The target is a DNA helicase from a Candidatus Woesearchaeota archaeon.

Target sequence: MIKIKTNQRIFITGKTQSGKTNFAKYLIRQLKNYIIYDIKREYSSFGIVVHTKKEFLISLKRGYSQIVIQPNDLSKENFNEICQIIFQKLTNIMLIVDEVHKFCTKSSIPYYLNAIVTVGASLGIGFMGISQRCANVHNDILASSEYIISFYQFLDNDINKLKEFLGTEAEKLKDIEYYYFLMFSIFDKKIKFYKPIKKI

Starting nanobody, numbered sequentially along the chain: QVQLQESGGGLVQPGGSLRLSCAASGSISSADALGWYRQAPGKQREQVATISSSGDTAYADSVKGRFTISRDNAKNTVYLQMNSLKPEDTAVYYCNAVYVGGGILQSHSWGQGTQVTVSS

In silico complex, binder last:
């Protein structure tokens, strides 16, 4: 089974309801310290729920290290301010961003998100990006990832993007069953299809 | 804890270049990241460039393509090469070293700052 460490980079993609959220939860349960940017409010049971930058800072001061941010302010500017706090103040913690394509484009990325995904590993800051539209995600997120995981895909643009990282096996993603996935791991340099995880 | 000292600031015309240096009192190879920040009058301090211990870099959009961060571990020095300078680059520039340990909070060391002024 896949085991992750807090300082790693992980990208999870796939069509809605294909299994990506269930798999993300499976991975997050392995971590001691994490911050989930949870705009769809799917992770409330994973930690203390906060809604503002001020509440987030208070939770850190009180010693919480499993924090679920369900922001009232959905702007890219607010997201970048949260990333700033993480990048400039924290270590030994993973940032998990649901719907990461809402905060970047293929060619544009907030400074502190980019800093986390490129420099953050040396600061002990991990990253997990989750998106149903990987074609709209900034290349640095995918290029920095030690694990790239895709569930079912049917849009050509998303499959073509994934071919850059998963090779021609990505073309088979339109033919797999839900909860099956294709994974690249930098650690063994393998690109393989996997059966659904048994628990979660 | 290293002591950091910036140098190389000054007055330059738009379009010009400057190279900032930051000398450390100890080994910079022990820092987990090194960076340059700047602060213009009346504005918050902003990070403009970061380089990790593995050599990965990140740049603010406003300086990407114009500024280059580098490090020389043998000389215990970090550099910021600033090309195509604009009046908007006028600020005090600070060198920074970041250290991480077993907890969830970083440790930081800061330099004193060096003034860069871009004016015709």
């Amino acid at each position: 089974m896949i085991k992750i460490k807090t300082n790693q980079r992980i990208f999870i993609t796939g069509k809605t309801q294909s299994g990506k959220t269930n798999f993300a939860k499976y991975l997050i349960r392995q971590l001691k310290n994490y911050i989930i940017y949870d705009i769809k409010r799917e992770y409330s049971s994973f930690g203390i729920v906060v809604h503002t930058k001020k509440e987030f800072l208070i939770s850190l001061k009180r010693g919480y290290s499993q924090i679920v941010i369900q922001p009232n302010d959905l702007s890219k500017e607010n997201f970048n301010e949260i990333c700033q706090i993480i990048f400039q103040k924290l270590t030994n913690i993973m940032l998990i961003v649901d719907e990461v394509h809402k905060f970047c484009t293929k060619s544009s990325i907030p400074y502190y998100l980019n800093a986390i995904v490129t420099v953050g590993a040396s600061l002990g800051i991990g990253f997990m990006g989750i998106s149903q539209r990987c074609a709209n995600v900034h290349n640095d997120i995918l290029a920095s990832s030690e694990y790239i995981i895709s569930f079912y895909q049917f849009l050509d643009n998303d499959i073509n993007k994934l071919k850059e990282f998963l090779g021609t096996e990505a073309e088979k993603l339109k033919d797999i069953e839900y909860y099956y996935f294709l994974m690249f791991s930098i650690f063994d340099k393998k690109i393989k299809f996997y059966k659904p995880i048994k628990k979660i | 804890q290293v002591q950091l000292q910036e140098s190389g600031g000054g007055l330059v015309q738009p379009g010009g270049s400057l190279r900032l240096s930051c000398a450390a009192s100890g080994s910079i190879s022990s820092a987990d990241a090194l960076g340059w920040y700047r602060q213009a009058p009346g504005k918050q301090r902003e990070q403009v460039a970061t380089i990790s211990s593995s050599g990965d870099t990140a740049y603010a959009d406003s300086v990407k393509g114009r500024f280059t961060i580098s490090r020389d571990n043998a000389k215990n020095t970090v550099y910021l090469q600033m090309n195509s300078l604009k009046p908007e680059d006028t600020a005090v520039y600070y060198c920074n070293a970041v250290y991480v340990g077993g907890g969830i909070l970083q440790s930081h060391s800061w330099g004193q700052g060096t003034q860069v002024t871009v004016s015709s």

All structures and binding effects described here are computed predictions, not laboratory measurements.

## Variant 1: Gly103

Each variant is compared with the working design, initially the starting nanobody, and only improvements carry forward. In the binder's CDR3 loop, Gly103 hydrogen-bonds through its backbone to target Asn92. With methionine in its place, is predicted binding tightened or loosened?

Result: Greatly loosened. No reliable binding arrangement emerges. The loop may need glycine's flexibility or small size.

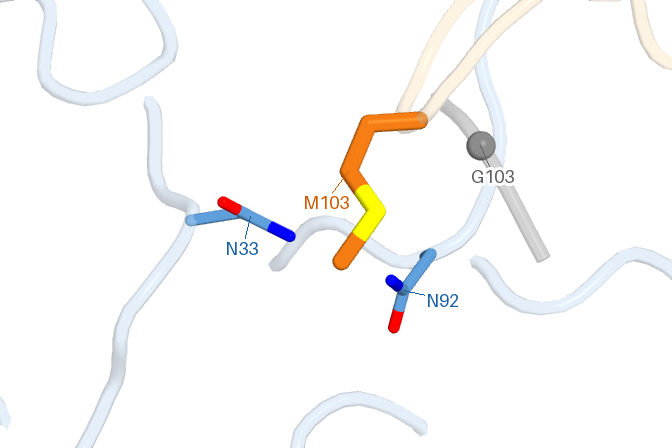
Methionine in place of Gly103 near target Asn33 and Asn92, with the old side chain gray, the new orange and target residues blue. Only one of the repeated predictions is pictured each time, with dashes for its possible hydrogen bonds; the discussion ignores those that don't recur across predictions.

## Variant 2: Ser54

Binder Ser54, in CDR2, grazes target Ser122. Would arginine in its place hurt predicted binding?

Result: No, it should help. Arginine also just brushes Ser122, so the contacts leave the gain unexplained. Arg54 joins the working design.

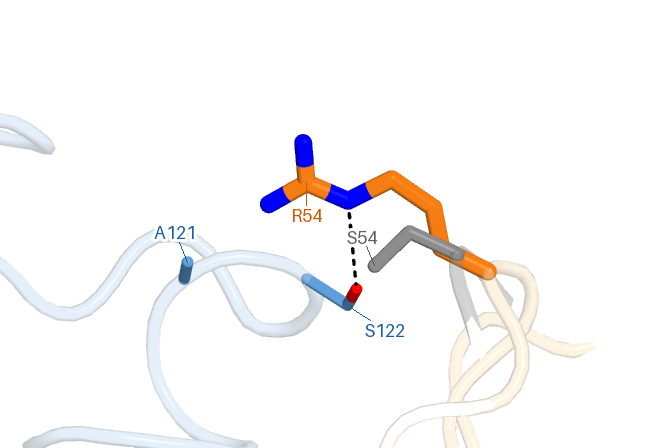
Arginine in place of Ser54, with target Ala121 and Ser122.

## Variant 3: Ile104

Binder Ile104 rests against target Asn33 and Ser65 and shares a backbone hydrogen bond with Thr91. Is predicted binding lower or higher with valine in its place?

Result: Much lower. Valine keeps Asn33 and the backbone bond but loses Ser65, while binder Thr50 loses target Val119. These small changes do not readily explain the drop.

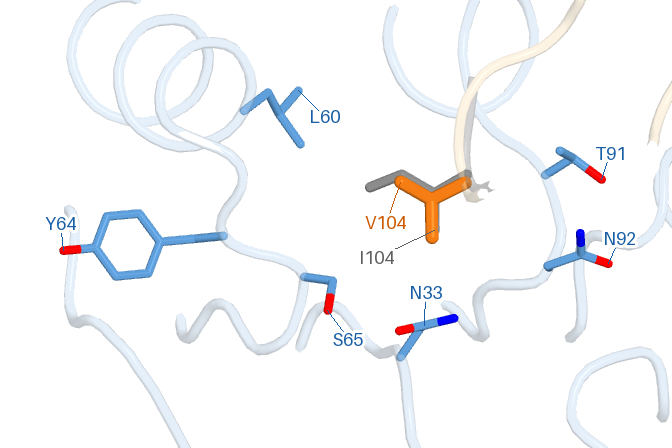
Valine in place of Ile104, with target Asn33, Ser65 and Thr91.

## Variant 4: Gly102

The backbone of binder Gly102 hydrogen-bonds to target Asn92. With serine in its place, is modelled binding tightened or loosened?

Result: Seemingly neither. The bond survives, suggesting room for a small side chain. Gly102 stays.

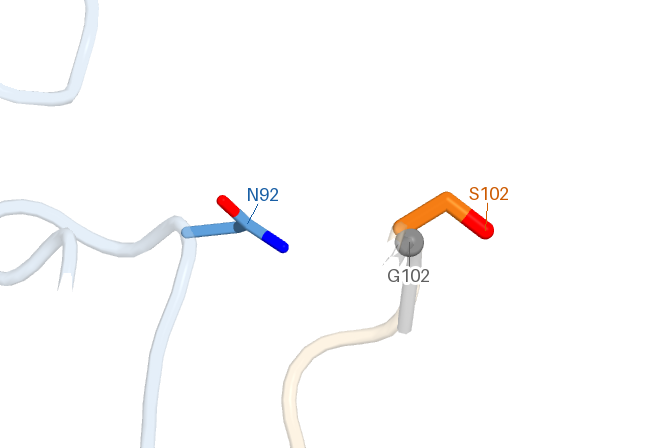
Serine in place of Gly102, with target Asn92.

## Variant 5: Asp56 and Gly103

Binder Asp56 lies against target Val119, and Gly103 bonds to target Asn92. Would isoleucine in place of Asp56, together with leucine in place of Gly103, hurt?

Result: Yes, it is predicted to hurt badly. Ile56 meets target Thr118 instead, Leu103 keeps the backbone bond, and binder Gln47 loses target Phe87. Variant 1 makes position 103 a suspect, but either substitution could be responsible.

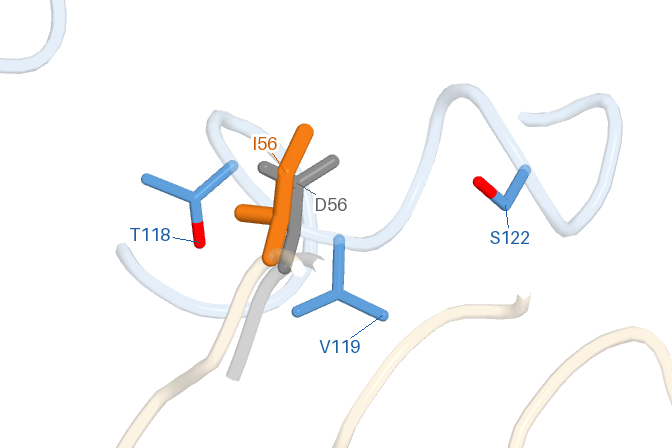
Isoleucine in place of Asp56, with target Thr118 and Val119.

## Variant 6: Asp56 and Gln106

Binder Asp56 touches target Val119. Binder Gln106 nestles against target Gln88, Lys89 and Leu90, hydrogen-bonding to the backbones of Phe87, Lys89 and Leu90. Is predicted binding lower or higher with threonine in place of Asp56 and histidine in place of Gln106?

Result: Far lower. The model finds no dependable placement. A rigid ring may fail to reproduce the bonds of glutamine's flexible amide, though threonine could also contribute.

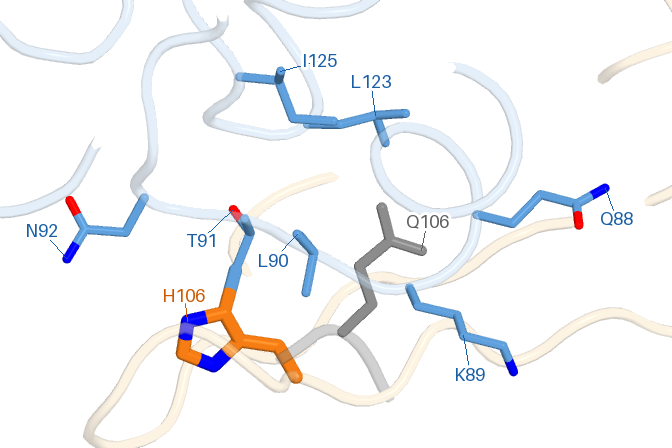
Histidine in place of Gln106, with target Gln88, Lys89 and Leu90.

## Variant 7: Ser52

Binder Ser52, in CDR2, hydrogen-bonds to target Ser122. With leucine in its place, is computed binding tightened or loosened?

Result: Sharply loosened. Leucine touches target Val119, Ser122 and Leu123, but its side chain cannot hydrogen-bond. Binder Ala33 loses Leu123, and binder Gln47 and Thr50 lose target Phe87, suggesting that the bulk displaces neighbours.

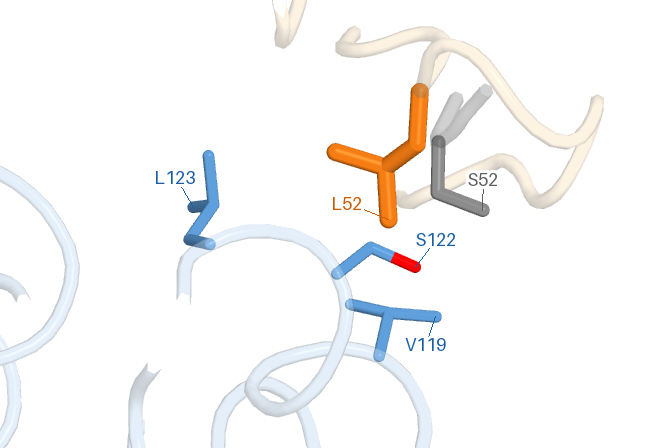
Leucine in place of Ser52, with target Val119, Ser122 and Leu123.

## Variant 8: Ala58

Binder Ala58, in CDR2, sits against target Tyr111 and Ala115. Would isoleucine in its place hurt predicted binding?

Result: No, it should help, actually. Isoleucine keeps both contacts and adds target Asn114 and Val119. Covering this largely nonpolar helical face apparently outweighs binder Gln47 and Thr50 losing target Phe87, and Thr50 losing Val119. Ile58 is carried forward.

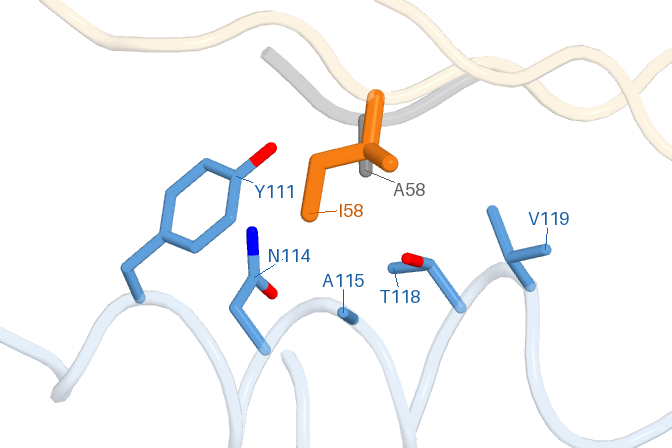
Isoleucine in place of Ala58, with target Tyr111, Asn114, Ala115 and Val119.

## Variant 9: Ile104

Binder Ile104 touches target Asn33 and Ser65 and bonds to the Thr91 backbone. Is predicted binding lower or higher with proline in its place?

Result: Neither; essentially the same. Proline retains only the backbone bond, presumably through its carbonyl. The side-chain contacts seem dispensable, so losing Ser65 hardly explains valine's result. Ile104 stays.

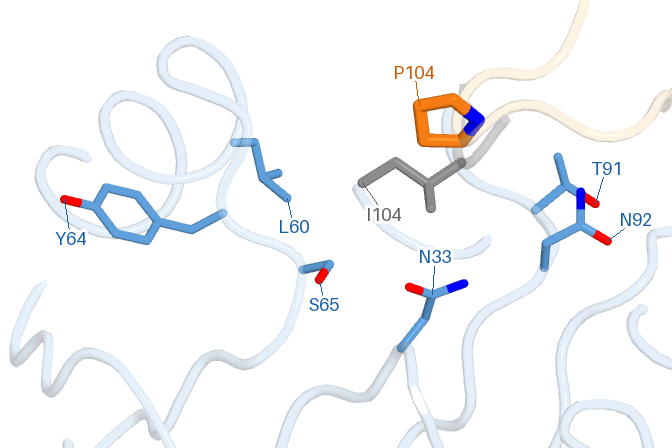
Proline in place of Ile104, with target Asn33, Ser65 and Thr91.

## Variant 10: Ile58

Binder Ile58 covers target Tyr111, Asn114, Ala115 and Val119. With phenylalanine in its place, is predicted binding tightened or loosened?

Result: Loosened, by the look of it. The ring reaches the same residues, so shape may be the reason: a branched, medium-sized chain could fit better than either alanine or a flat ring.

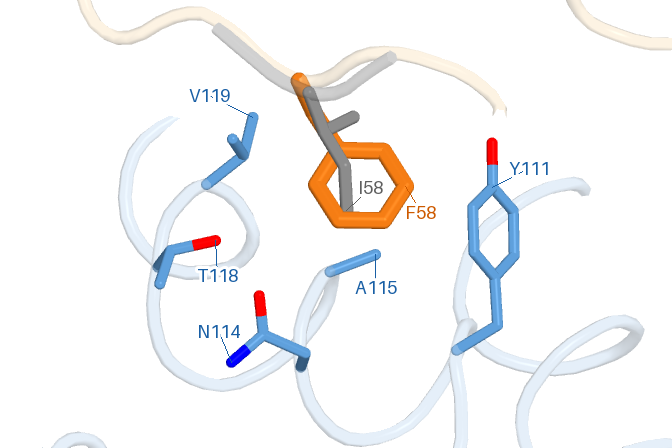
Phenylalanine in place of Ile58, with target Tyr111, Asn114, Ala115 and Val119.

## Variant 11: Ser52

Binder Ser52 hydrogen-bonds to target Ser122. Would aspartate in its place hurt?

Result: Yes, it is predicted to hurt. Aspartate preserves the bond and presses against Ser122 and target Val119. A hydrogen bond alone seems insufficient; partly burying a larger, charged group probably carries a cost.

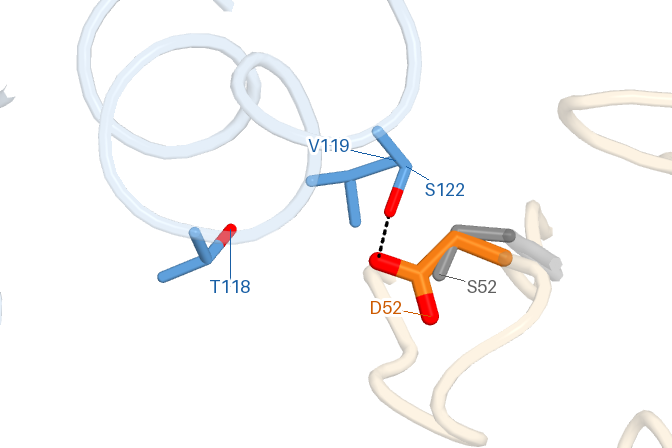
Aspartate in place of Ser52, with target Val119 and Ser122.

## Variant 12: Ala33 and Gly103

Binder Ala33, in CDR1, contacts target Leu123, and Gly103 bonds to target Asn92. Is modelled binding lower or higher with proline in place of Ala33 and glutamate in place of Gly103?

Result: Much lower. No convincing complex forms. This fits a need for glycine at 103, although proline could also distort CDR1.

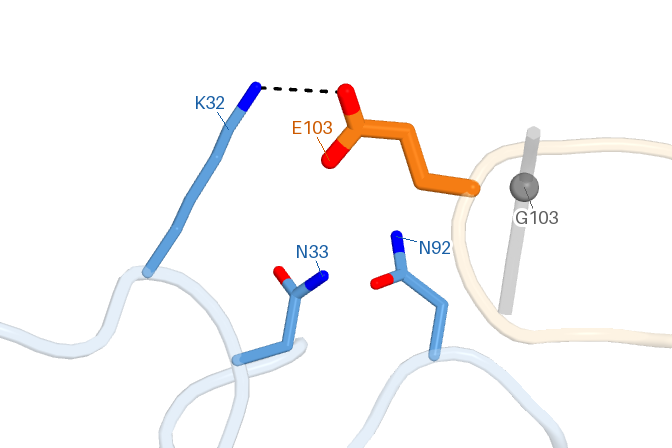
Glutamate in place of Gly103, with target Lys32, Asn33 and Asn92.

## Variant 13: Asp32 and Leu105

Binder Asp32 skims target Ser122 and Leu123, while binder Leu105 skims target Lys89, Leu90 and Thr91. With asparagine in place of Asp32 and phenylalanine in place of Leu105, is predicted binding tightened or loosened?

Result: Tightened, by the look of it. Asn32 hydrogen-bonds to the Ser122 backbone, and Phe105 settles against target Leu60 and Leu90, nonpolar partners suited to its ring. Either or both may supply the gain, which comes despite binder Arg54 approaching the similarly charged target Arg9. Both substitutions are kept.

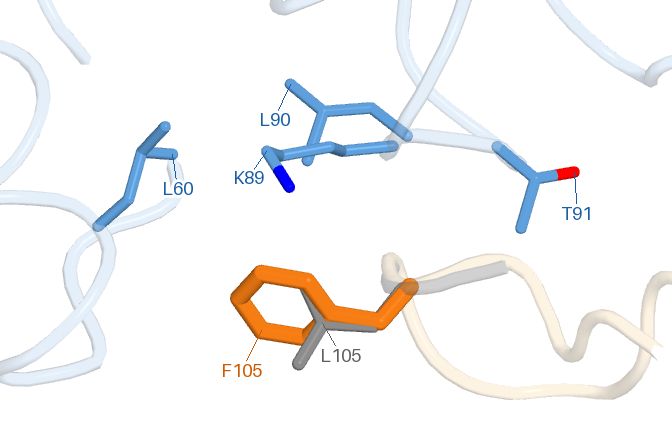
Phenylalanine in place of Leu105, with target Leu60, Lys89, Leu90 and Thr91.

## Variant 14: Ser52

In this working design, binder Ser52 still bonds to target Ser122. Would leucine in its place hurt now?

Result: Yes, weaker binding is predicted. Leucine again trades the bond for contact with target Val119, Ser122 and Leu123. Binder Ala33 and Val98 lose Leu123, suggesting crowding, and the separation of binder Arg54 from target Arg9 does not compensate.

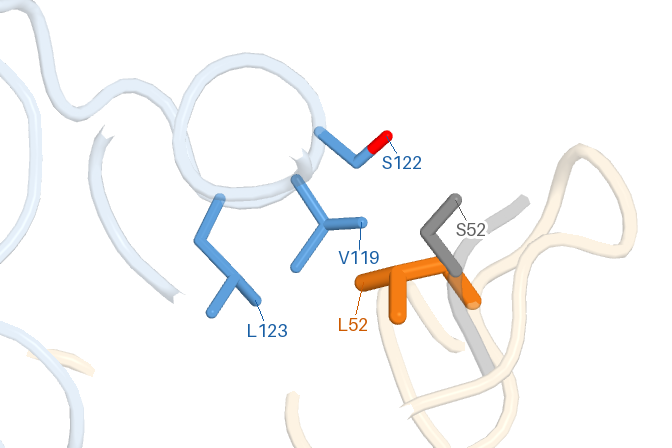
Leucine in place of Ser52, with target Val119, Ser122 and Leu123.

## Variant 15: Phe105

Binder Phe105 leans on target Leu60 and Leu90. Is predicted binding lower or higher with tyrosine in its place?

Result: About the same. Tyrosine keeps Leu90 and exchanges packing against Leu60 for a hydrogen bond to its backbone, perhaps an even trade. Binder Arg54 also leaves target Arg9. Phe105 stays.

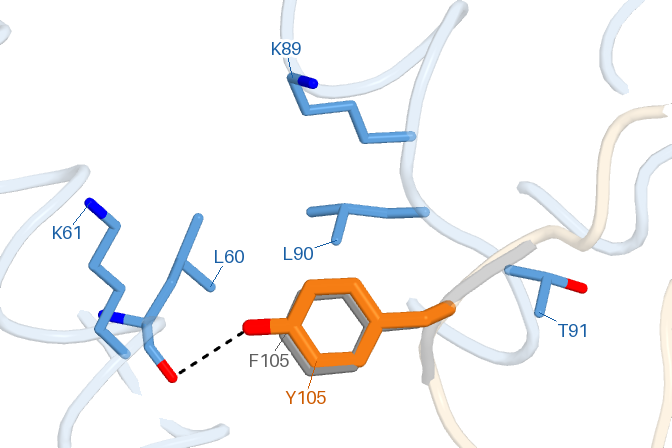
Tyrosine in place of Phe105, with target Leu60 and Leu90.

## Variant 16: Ile104

Binder Ile104 still meets target Asn33, Ser65 and the Thr91 backbone. With glutamine in its place, is computed binding tightened or loosened?

Result: Seemingly neither. Glutamine keeps the Thr91 bond and swaps the packing for a hydrogen bond to the backbone of target Tyr64. The position appears fairly tolerant, leaving valine unexplained. Ile104 stays.

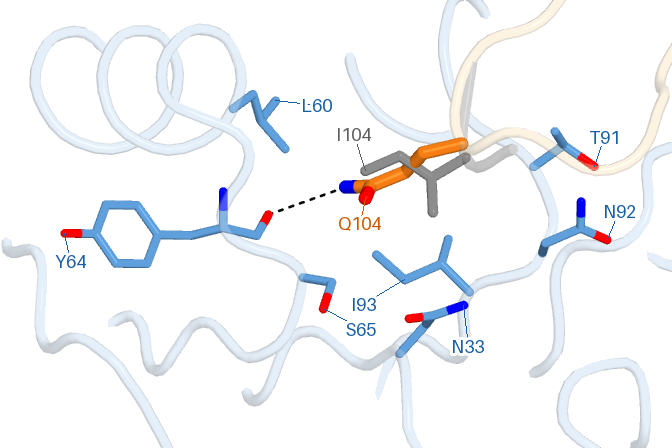
Glutamine in place of Ile104, with target Asn33, Tyr64, Ser65 and Thr91.

## Variant 17: Gly101 and Gly103

Both binder glycines hydrogen-bond through their backbones to target Asn92. Would arginine in place of Gly101, together with proline in place of Gly103, hurt?

Result: Yes, it is predicted to hurt severely. Pro103 keeps its bond, Arg101 finds no lasting contact, and binder Arg54 moves away from target Arg9. Either substitution could disturb the loop's shape.

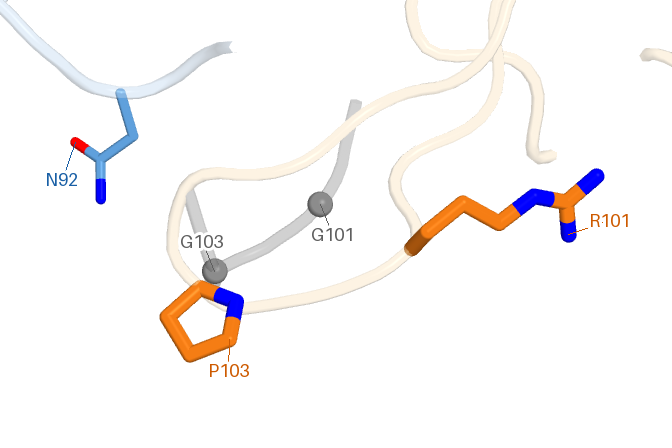
Arginine in place of Gly101 and proline in place of Gly103, with target Asn92.

## What the predictions favor

The best design is variant 13, carrying Asn32, Arg54, Ile58 and Phe105. It is predicted to bind far better than the starting nanobody, with a confidently modelled interface.

Its sequence: QVQLQESGGGLVQPGGSLRLSCAASGSISSANALGWYRQAPGKQREQVATISSRGDTIYADSVKGRFTISRDNAKNTVYLQMNSLKPEDTAVYYCNAVYVGGGIFQSHSWGQGTQVTVSS

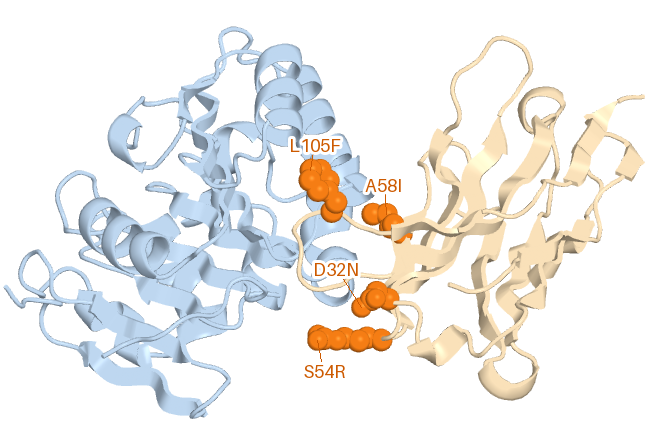
The whole complex, with the target pale blue, the binder pale orange and side chains that differ from the start as orange spheres.

The predictions favor a CDR3 that hydrogen-bonds along the target from Phe87 to Asn92, using binder Gly101, Gly103, the backbone of 104, Gln106 and His108. Glycine looks safest at 103: every variant replacing it fares far worse, though only methionine is tested alone. Gly101 and Gln106 seem worth keeping, on evidence from paired substitutions only. Position 102 accepts serine, 104 accepts isoleucine, proline or glutamine, and 105 accepts phenylalanine or tyrosine beside target Leu60 and Leu90.

Along the target's helical surface, they favor a medium-sized, branched nonpolar residue at binder 58 and a small, neutral hydrogen-bonding serine at 52, with binder Ala33, Val98 and Val100 against target Leu123. Arg54 helps for unclear reasons, and Asn32 shares its gain with Phe105. They argue against bulk or negative charge at 52, phenylalanine at 58 and valine at 104.